Scientist: The target is an acyl dehydratase from Pseudomonadota, and what we have may be only one domain of it. Target sequence: MKFADFKEGDIHELGPVLVDQEESIAFAERYDSQWFHVDPELARDGQWHGLIVSGWFTCALAMRLISREILADSDCYASPGLTYLKWLHPVRPGDQLRMKVRVIEARRSSSKDWLGVVRYQWTLRNQEEIEVLDLEAMTLFKLD
The starting binder is a nanobody, with residues counted straight along the chain. Starting sequence: EVQLVESGGGLVQAGGSLRLSCVASGILDVRKAQAWYRQPPGNERDWVATIQWSGTNYADSVKGRFTVSRDNAKNTLYLQMNSLEPEDTATYYCWDSKNKIWGQGTLVTVSS

In silico complex, binder last:
């Protein structure tokens, strides 16, 4: 999507994405190797009663959807950060995650007239319609 | 090949304390989890506690009474059991997540 395609109040629906156990374990072994993210047998017996994915893996899945569905051919320049990030519910292998992207603000940059600024809310919900991730991101797009 | 041997079980009165040991024949990887389980007579093996580099976790039934610890120099895992109850009667096993191995178990009997 180009900057001009973003309209304030628009909602884009992305996914579903299947949460793959092998991928979630491989991610956690490198980046967040807590036992309840990497050991399915011990996690099943432990306090979570099953493997839960790293919250950062959930963010990676969201970013993969954004990267492929929103940022493809976009002239994206940079992202200055997130306003907030909330992990609201455990995510497990076998979950089906659906994403909503709600455009909050779409404006030209006041300091750089060759940039558009998009601020949007990313939410993920599982197959039971339970919200698992809520964040607000900003992306800078080249206008030309 | 790493082997695990538990010891320190025995007969104890309710309200008493025991310290279990689990000696490994090789180096335990501190980045991987080690755990204590217990199998009450006639029941399935239940999770008790886990230790990893990031901290410890406990089953609700033992929180505040049991403490898991590790001595890396001795390749030994410990379970300190305080305020023992008859429901704590079980064979206690240690588990190493890296090698996916069990110890032989040590019997704890708590009498009323």
């Amino acid at each position: 999507m180009k900057f001009a395609d973003f309209k304030e109040g628009d909602i884009h629906e992305l996914g579903p994405v299947l949460v793959d156990q092998e991928e979630s374990i491989a991610f956690a072994e490198r980046y967040d190797s807590q036992w309840f993210h990497v050991d399915p047998e011990l996690a099943r017996d432990g306090q979570w009663h099953g493997l839960i994915v790293s919250g950062w893996f959930t963010c990676a899945l969201a970013m993969r959807l954004i990267s492929r569905e929103i940022l493809a051919d976009s002239d994206c320049y940079a992202s200055p950060g997130l306003t907030y990030l909330k992990w609201l519910h455990p995510v497990r292998p076998g979950d089906q995650l659906r994403m909503k992207v709600r455009v909050i603000e779409a404006r030209r940059s006041s300091s750089k007239d060759w940039l558009g600024v998009v601020r949007y809310q990313w939410t993920l919900r599982n197959q039971e319609e339970i919200e698992v991730l809520d964040l607000e991101a900003m992306t800078l797009f080249k206008l030309d | 090949e790493v082997q695990l041997v538990e010891s320190g079980g025995g007969l104890v009165q309710a309200g008493g304390s025991l310290r279990l040991s689990c000696v490994a024949s090789g180096i335990l990887d501190v980045r991987k989890a080690q755990a204590w389980y217990r199998q009450p007579p006639g029941n399935e093996r239940d999770w008790v506690a886990t230790i990893q580099w990031s901290g410890t976790n406990y089953a609700d039934s033992v929180k505040g009474r049991f403490t898991v610890s590790r001595d890396n120099a001795k390749n030994t895992l410990y379970l300190q059991m305080n305020s023992l109850e008859p429901e704590d009667t079980a064979t206690y096993y240690c588990w190493d997540s890296k090698n996916k191995i069990w110890g032989q178990g040590t019997l704890v009997t708590v009498s009323s």
Structures and outcomes alike are computed here: no measured affinity backs any of them. The first design makes one mutation in CDR1 of the nanobody, A35E. How does it do?

Colleague: The modelled interaction gets much weaker, so the starting sequence remains the best design so far. Ala35 of the binder only grazes Leu42 on a helix of the target. With glutamate there, the model finds no clear way for the two proteins to sit together. A likely reason is that a charged side chain gains nothing beside a greasy leucine.

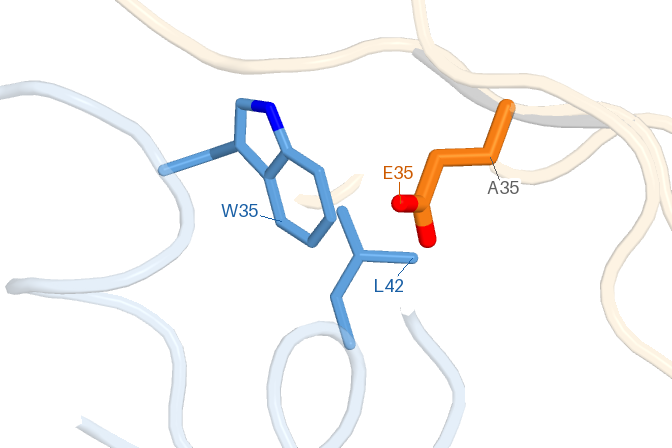
Close-up of A35E, the variant laid onto the earlier design's pose, near target Trp35 and Leu42; the old side chain is gray, the new one orange and the target's residues blue. Here and below, any dashes link polar atoms that lie close in one sampled model; the discussion ignores those that don't recur across predictions.

Scientist: Next comes CDR3, again on the starting sequence: K100R, one positively charged side chain for another. What happens?

Colleague: The modelled interaction gets stronger, and K100R is carried forward in the new best design so far. Lys100 of the binder makes a salt bridge with the target's Asp39. Arg100 keeps that one and adds a second, with the target's Glu41. Arginine probably suits this spot because its larger charged group can serve two acids at once.

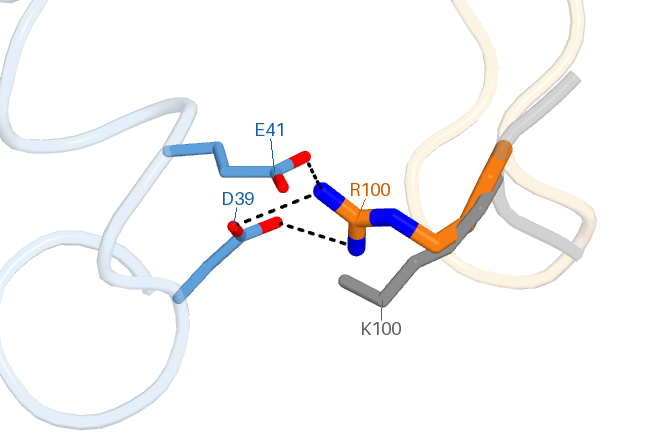
Close-up of K100R, with target Asp39 and Glu41.

Scientist: With Arg100 in place, the next design pairs A33I in CDR1 with Q52K in CDR2. Does the pair help?

Colleague: No, the predicted binding becomes much weaker, and the best design so far is unchanged. Ala33 sits against the target's Trp35. The side chain of Gln52 hydrogen-bonds to the target's backbone at Ser33 and Trp35, and also lies against Gln34 and Trp35. The model can't place the double mutant with any confidence, so neither set of contacts can be counted on. Isoleucine may be too bulky against the tryptophan, but lysine could equally be at fault, and this design can't separate them.

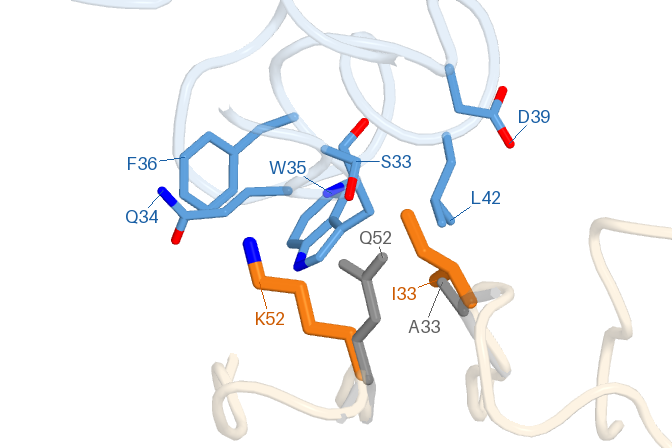
Close-up of Q52K and A33I, the variant laid onto the earlier design's pose, near target Ser33, Gln34, Trp35, Phe36, Asp39 and Leu42.

Scientist: Another pair on the same background: A33E in CDR1 and R100N in CDR3. What does the model say?

Colleague: The interaction is again modelled as much weaker, and the best design so far keeps Ala33 and Arg100. Those two residues had been resting on the target's Trp35 and bridging its Asp39 and Glu41, respectively. The variant has no dependable pose. Asparagine is polar but uncharged, so the loss of the salt bridges is a plausible cause, though the glutamate at 33 changes at the same time.

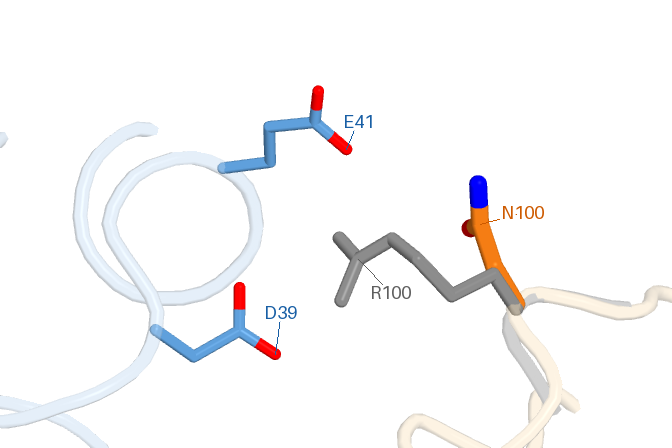
Close-up of R100N, the variant laid onto the earlier design's pose, near target Asp39 and Glu41.

Scientist: Now a single mutation in CDR2, G55N, which gives a bare glycine a polar side chain. Is there an effect?

Colleague: Hardly any: the modelled interaction is about as strong as before, and G55N isn't adopted. Gly55 has no lasting contact with the target, and Asn55 reaches only the fringe of the target's Gln34. So slight a touch would not be expected to count for much.

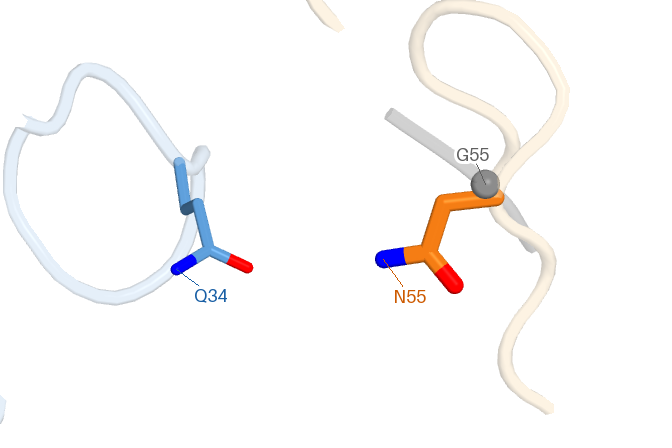
Close-up of G55N, with target Gln34.

Scientist: The next design shortens two side chains of the best design so far, Q52S in CDR2 and R100T in CDR3. How does it compare?

Colleague: It is predicted to bind much more weakly, so both mutations are dropped. Gln52 had been holding the target's backbone at Ser33 and Trp35, while Arg100 had its salt bridges to Asp39 and Glu41. No trustworthy pose remains. Serine is shorter than glutamine and threonine has no charge, so either loss could matter, and the pair doesn't show which one does.

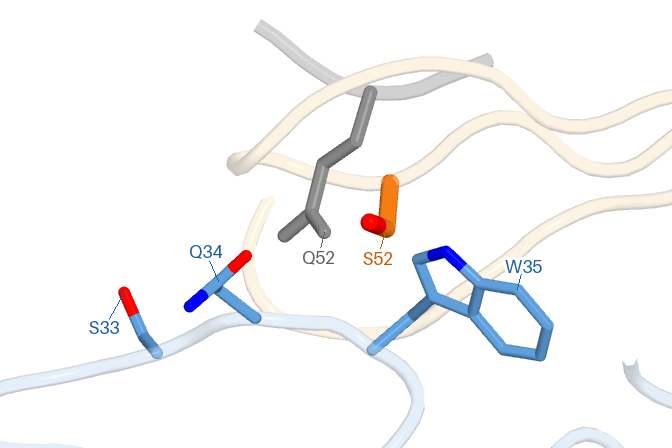
Close-up of Q52S, with target Ser33, Gln34 and Trp35.

Scientist: Back to a single mutation, also in CDR2: Y58L, an aromatic side chain exchanged for an aliphatic one. Any change?

Colleague: The modelled strength stays about level, and the best design so far keeps Tyr58. Neither the tyrosine nor the leucine has a lasting contact with the target. That fits a position lying outside the predicted interface.

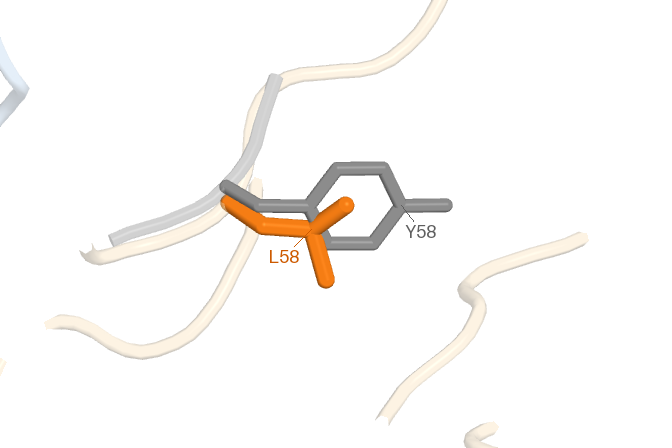
Close-up of Y58L, with no target residue close enough to be drawn.

Scientist: A33V in CDR1 is now combined with R100I in CDR3. Valine is a smaller step up from alanine than isoleucine was. Is the result any different?

Colleague: It isn't; the predicted interaction is much weaker, and the best design so far stands. Ala33 had its place against the target's Trp35, and Arg100 its bridges to Asp39 and Glu41, but the model gives no reliable pose for the variant. Isoleucine can't form a salt bridge with either acid, which may be enough to explain the drop. Whether valine at 33 adds to the harm is left open.

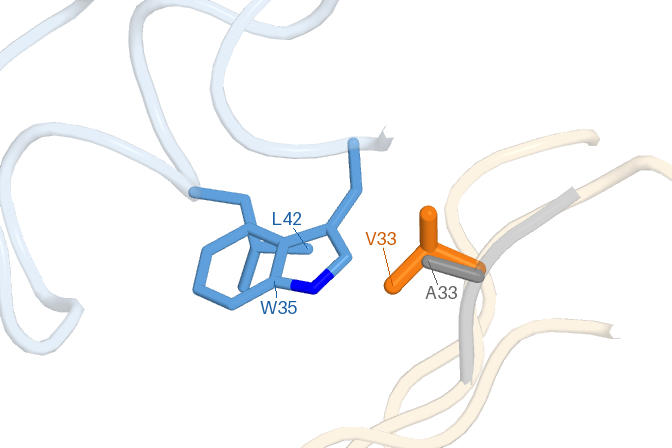
Close-up of A33V, the variant laid onto the earlier design's pose, near target Trp35 and Leu42.

Scientist: Position 100 has so far been changed alongside something else, apart from the original K100R. This design makes R100Y alone. What does it show?

Colleague: The modelled interaction gets much weaker, and this time the effect belongs to position 100 by itself. Arg100 stays in the best design so far. Its salt bridges to the target's Asp39 and Glu41 can't be made by tyrosine, and the model loses its confident pose. The simplest reading is that this acidic patch calls for a positive charge, which an aromatic ring with a hydroxyl doesn't supply.

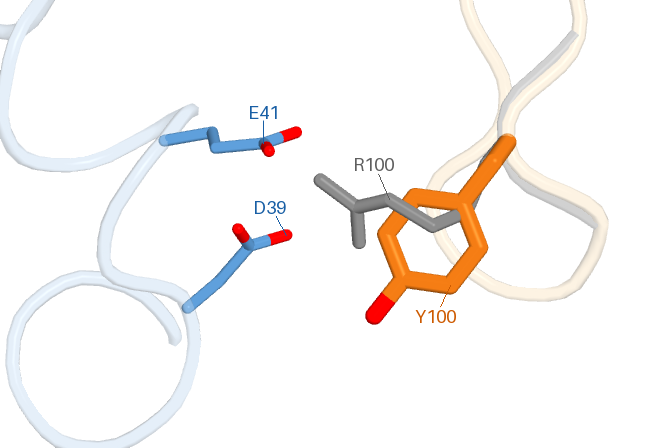
Close-up of R100Y, the variant laid onto the earlier design's pose, near target Asp39 and Glu41.

Scientist: Another single mutation, in CDR2: N57I, polar to greasy. How does that turn out?

Colleague: Predicted binding falls a long way, and Asn57 is kept. In the best design so far, Asn57 hydrogen-bonds to the target's Trp35 and lies against both Trp35 and Gln47. Isoleucine leaves the model without a convincing pose. Its side chain can't hydrogen-bond, which is probably what costs the design here.

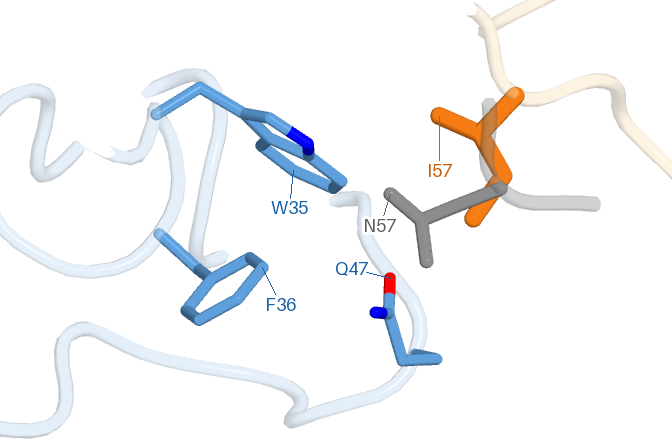
Close-up of N57I, with target Trp35, Phe36 and Gln47.

Scientist: The same position gets a different residue next, N57D, together with N99Y in CDR3. Where does that land?

Colleague: The modelled interaction gets stronger, and both mutations are carried forward in the new best design so far. Asp57 keeps the hydrogen bond to the target's Trp35, gains one to Gln47, and still lies against both. Residue 99 has no lasting contact with the target, either as asparagine or as tyrosine. There is a cost too, since the binder's Ser97 loses its hydrogen bond to Asp39. The extra bond from Asp57 is the likeliest source of the gain, but N99Y came with it and can't be ruled out.

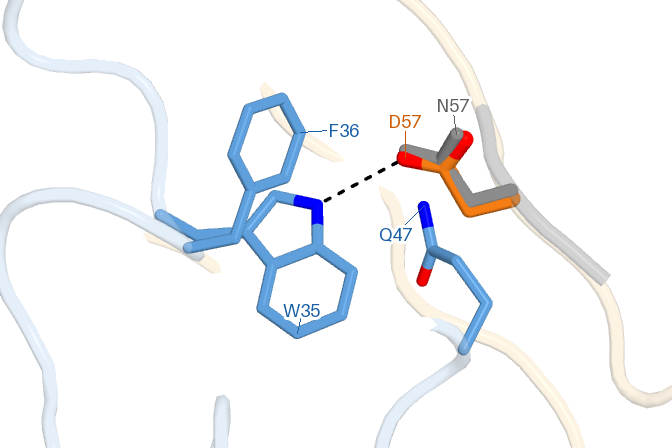
Close-up of N57D, with target Trp35, Phe36 and Gln47.

Scientist: On that new background, two CDR1 mutations are tried together: R31G and A35V. What is the outcome?

Colleague: Much weaker in the model, so neither is kept. Arg31 has no lasting contact with the target, and Ala35 only brushes Leu42. The variant has no pose worth trusting. The contacts don't explain so large a drop, as valine beside a leucine looks harmless on paper.

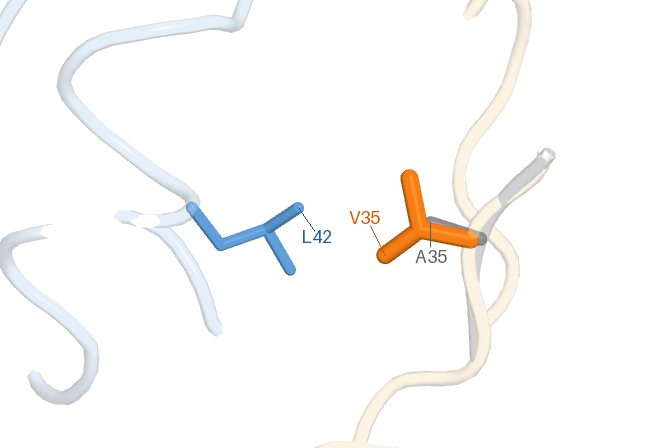
Close-up of A35V, the variant laid onto the earlier design's pose, near target Leu42.

Scientist: A35V returns with a different partner from CDR1, V30I. Does the change of partner matter?

Colleague: Not here: the predicted interaction is again much weaker, and the best design so far still has Val30 and Ala35. Val30 doesn't touch the target, Ala35 does so only lightly, and the model can't settle the variant into a pose. Once more the contacts offer no explanation. A35V is common to both failures, but it hasn't been tested alone.

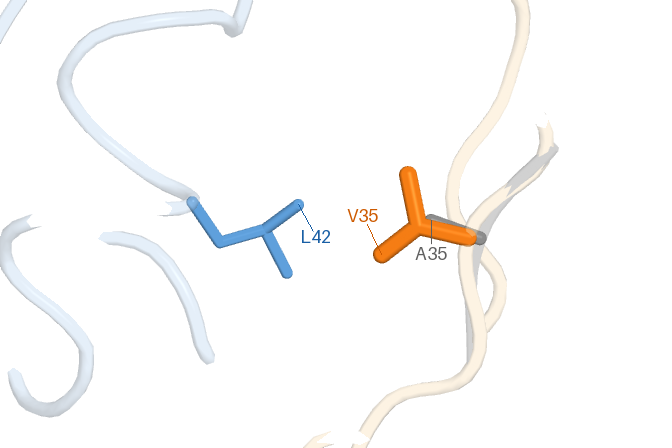
Close-up of A35V, the variant laid onto the earlier design's pose, near target Leu42.

Scientist: R31G is now paired with G55N instead, so CDR1 and CDR2 each change once. What does the prediction say?

Colleague: The modelled interaction is about as strong as before, and the best design so far isn't replaced. Neither position has a lasting contact with the target, before or after. The one difference is nearby, where the binder's Trp53 now rests on the target's Gln34, with no clear benefit. R31G is evidently tolerated in this company.

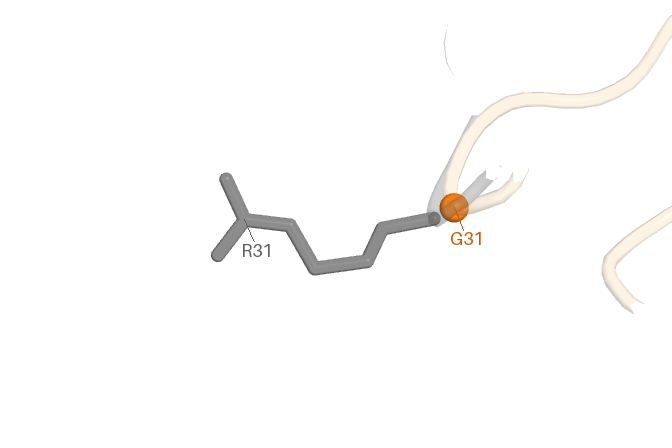
Close-up of R31G, with no target residue close enough to be drawn.

Scientist: CDR3 again, with two mutations: S97D, and R100K, which restores the original lysine. How do they fare?

Colleague: The modelled interaction gets much weaker, so Ser97 and Arg100 stay. Ser97 has only a marginal contact with the target's Asp39, while Arg100 bridges Asp39 and Glu41. The variant has no confident placement. Lysine was workable at 100 in the starting design, so suspicion falls on Asp97, which would bring a negative charge close to the target's own Asp39. The pairing leaves that unproven.

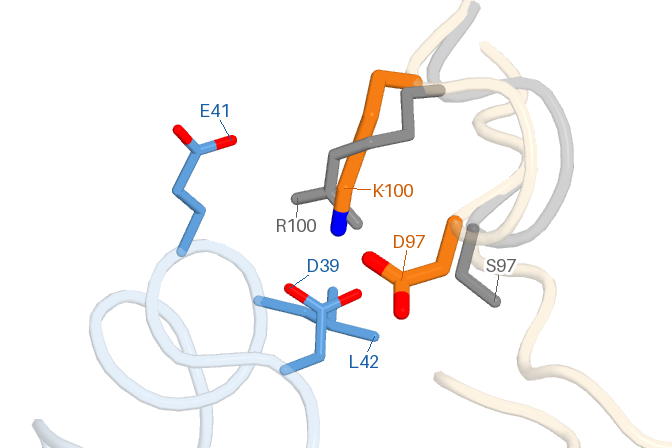
Close-up of R100K and S97D, the variant laid onto the earlier design's pose, near target Asp39, Glu41 and Leu42.

Scientist: A35V comes back once more, now alongside G55N in CDR2. What happens to the best design so far?

Colleague: It is replaced: the predicted interaction gets stronger, and both mutations are carried forward. Val35 now lies properly against the target's Leu42, where Ala35 only brushed it, and Trp53 of the binder settles on Gln34. Asn55 itself has no lasting contact. A somewhat larger greasy side chain plausibly suits the leucine better. Still, A35V failed with two other partners, so the gain belongs to the pair, and the contacts don't show why this partner succeeds.

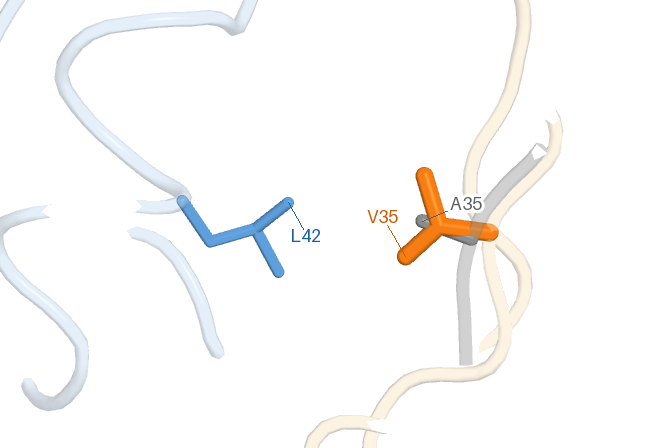
Close-up of A35V, with target Leu42.

Scientist: On top of Val35 and Asn55, the next design adds V30I in CDR1 and Y58L in CDR2. Is there any movement?

Colleague: Practically none; the modelled strength holds about level, and the best design so far keeps Val30 and Tyr58. Neither position touches the target in a lasting way before or after. Trp53 does lose its contact with the target's Gln34, with little apparent effect, so that contact is probably a minor one.

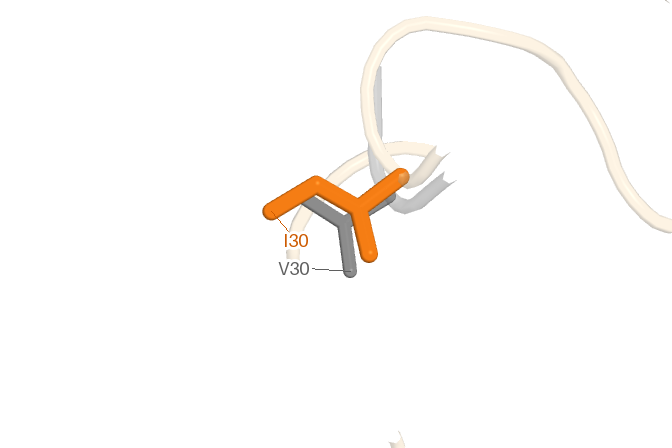
Close-up of V30I, with no target residue close enough to be drawn.

Scientist: This design puts tyrosine at two positions, D57Y in CDR2 and R100Y in CDR3. What does the model make of it?

Colleague: It predicts much weaker binding, and the best design so far stays as it was. Asp57 had hydrogen bonds to the target's Trp35 and Gln47; Tyr57 has neither, and lies against Trp35 and Phe36 instead. Tyr100 manages a hydrogen bond to Asp39 but gives up the salt bridges to Asp39 and Glu41. Losing the positive charge probably weighs heavily, as R100Y was harmful alone, while the share due to D57Y is unknown.

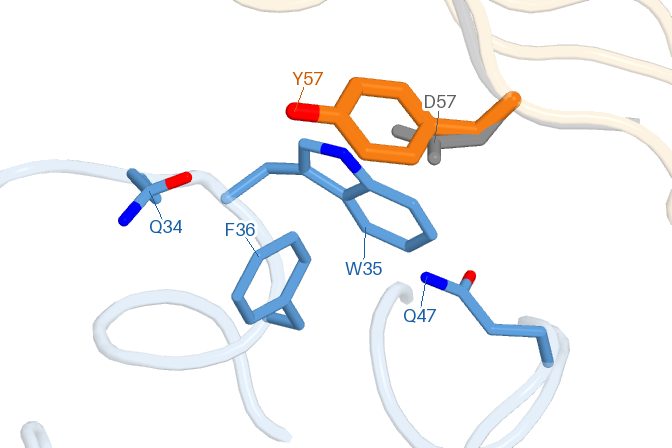
Close-up of D57Y, with target Gln34, Trp35, Phe36 and Gln47.

Scientist: So which design is the overall best?

Colleague: The one carrying K100R, N57D, N99Y, A35V and G55N. Its modelled interaction is much stronger than that of the starting nanobody. Final sequence: EVQLVESGGGLVQAGGSLRLSCVASGILDVRKAQVWYRQPPGNERDWVATIQWSNTDYADSVKGRFTVSRDNAKNTLYLQMNSLEPEDTATYYCWDSKYRIWGQGTLVTVSS

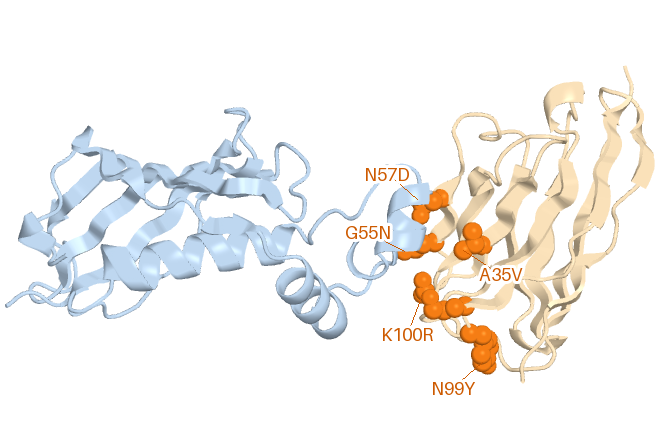
The whole final complex, with the target pale blue, the binder pale orange and the side chains that differ from the start shown as orange spheres.

Scientist: What, then, does this target want from a binder?

Colleague: The predictions favor a positive charge at position 100, facing the target's Asp39 and Glu41. Arginine does better than lysine, and tyrosine fails even as the only change. Position 57 calls for a polar side chain that can hydrogen-bond around Trp35 and Gln47. Asparagine works, aspartate looks better though it arrived with N99Y, and isoleucine is to be avoided.

Around the target's Trp35, the safe choices are a small alanine at 33 and glutamine at 52, whose side chain holds the target's backbone. Every replacement tried at either position failed, but always with a second mutation, so this is a caution more than a rule. Position 35 faces Leu42 and should not be given glutamate. Valine can pay off there, but only its pairing with G55N did so. An acid at 97, close to Asp39, also looks risky.

Tyr37 and Trp47, in the framework, contribute as well: the first meets Leu42 and Asp45, the second Trp35, Asp45, Gly46 and Gln47. Neither was varied, so keeping them is simply prudent. Positions 30, 31, 55 and 58 have little or no direct contact with the target, and mutations there mostly changed little, so the predictions favor spending effort on the residues that do touch it.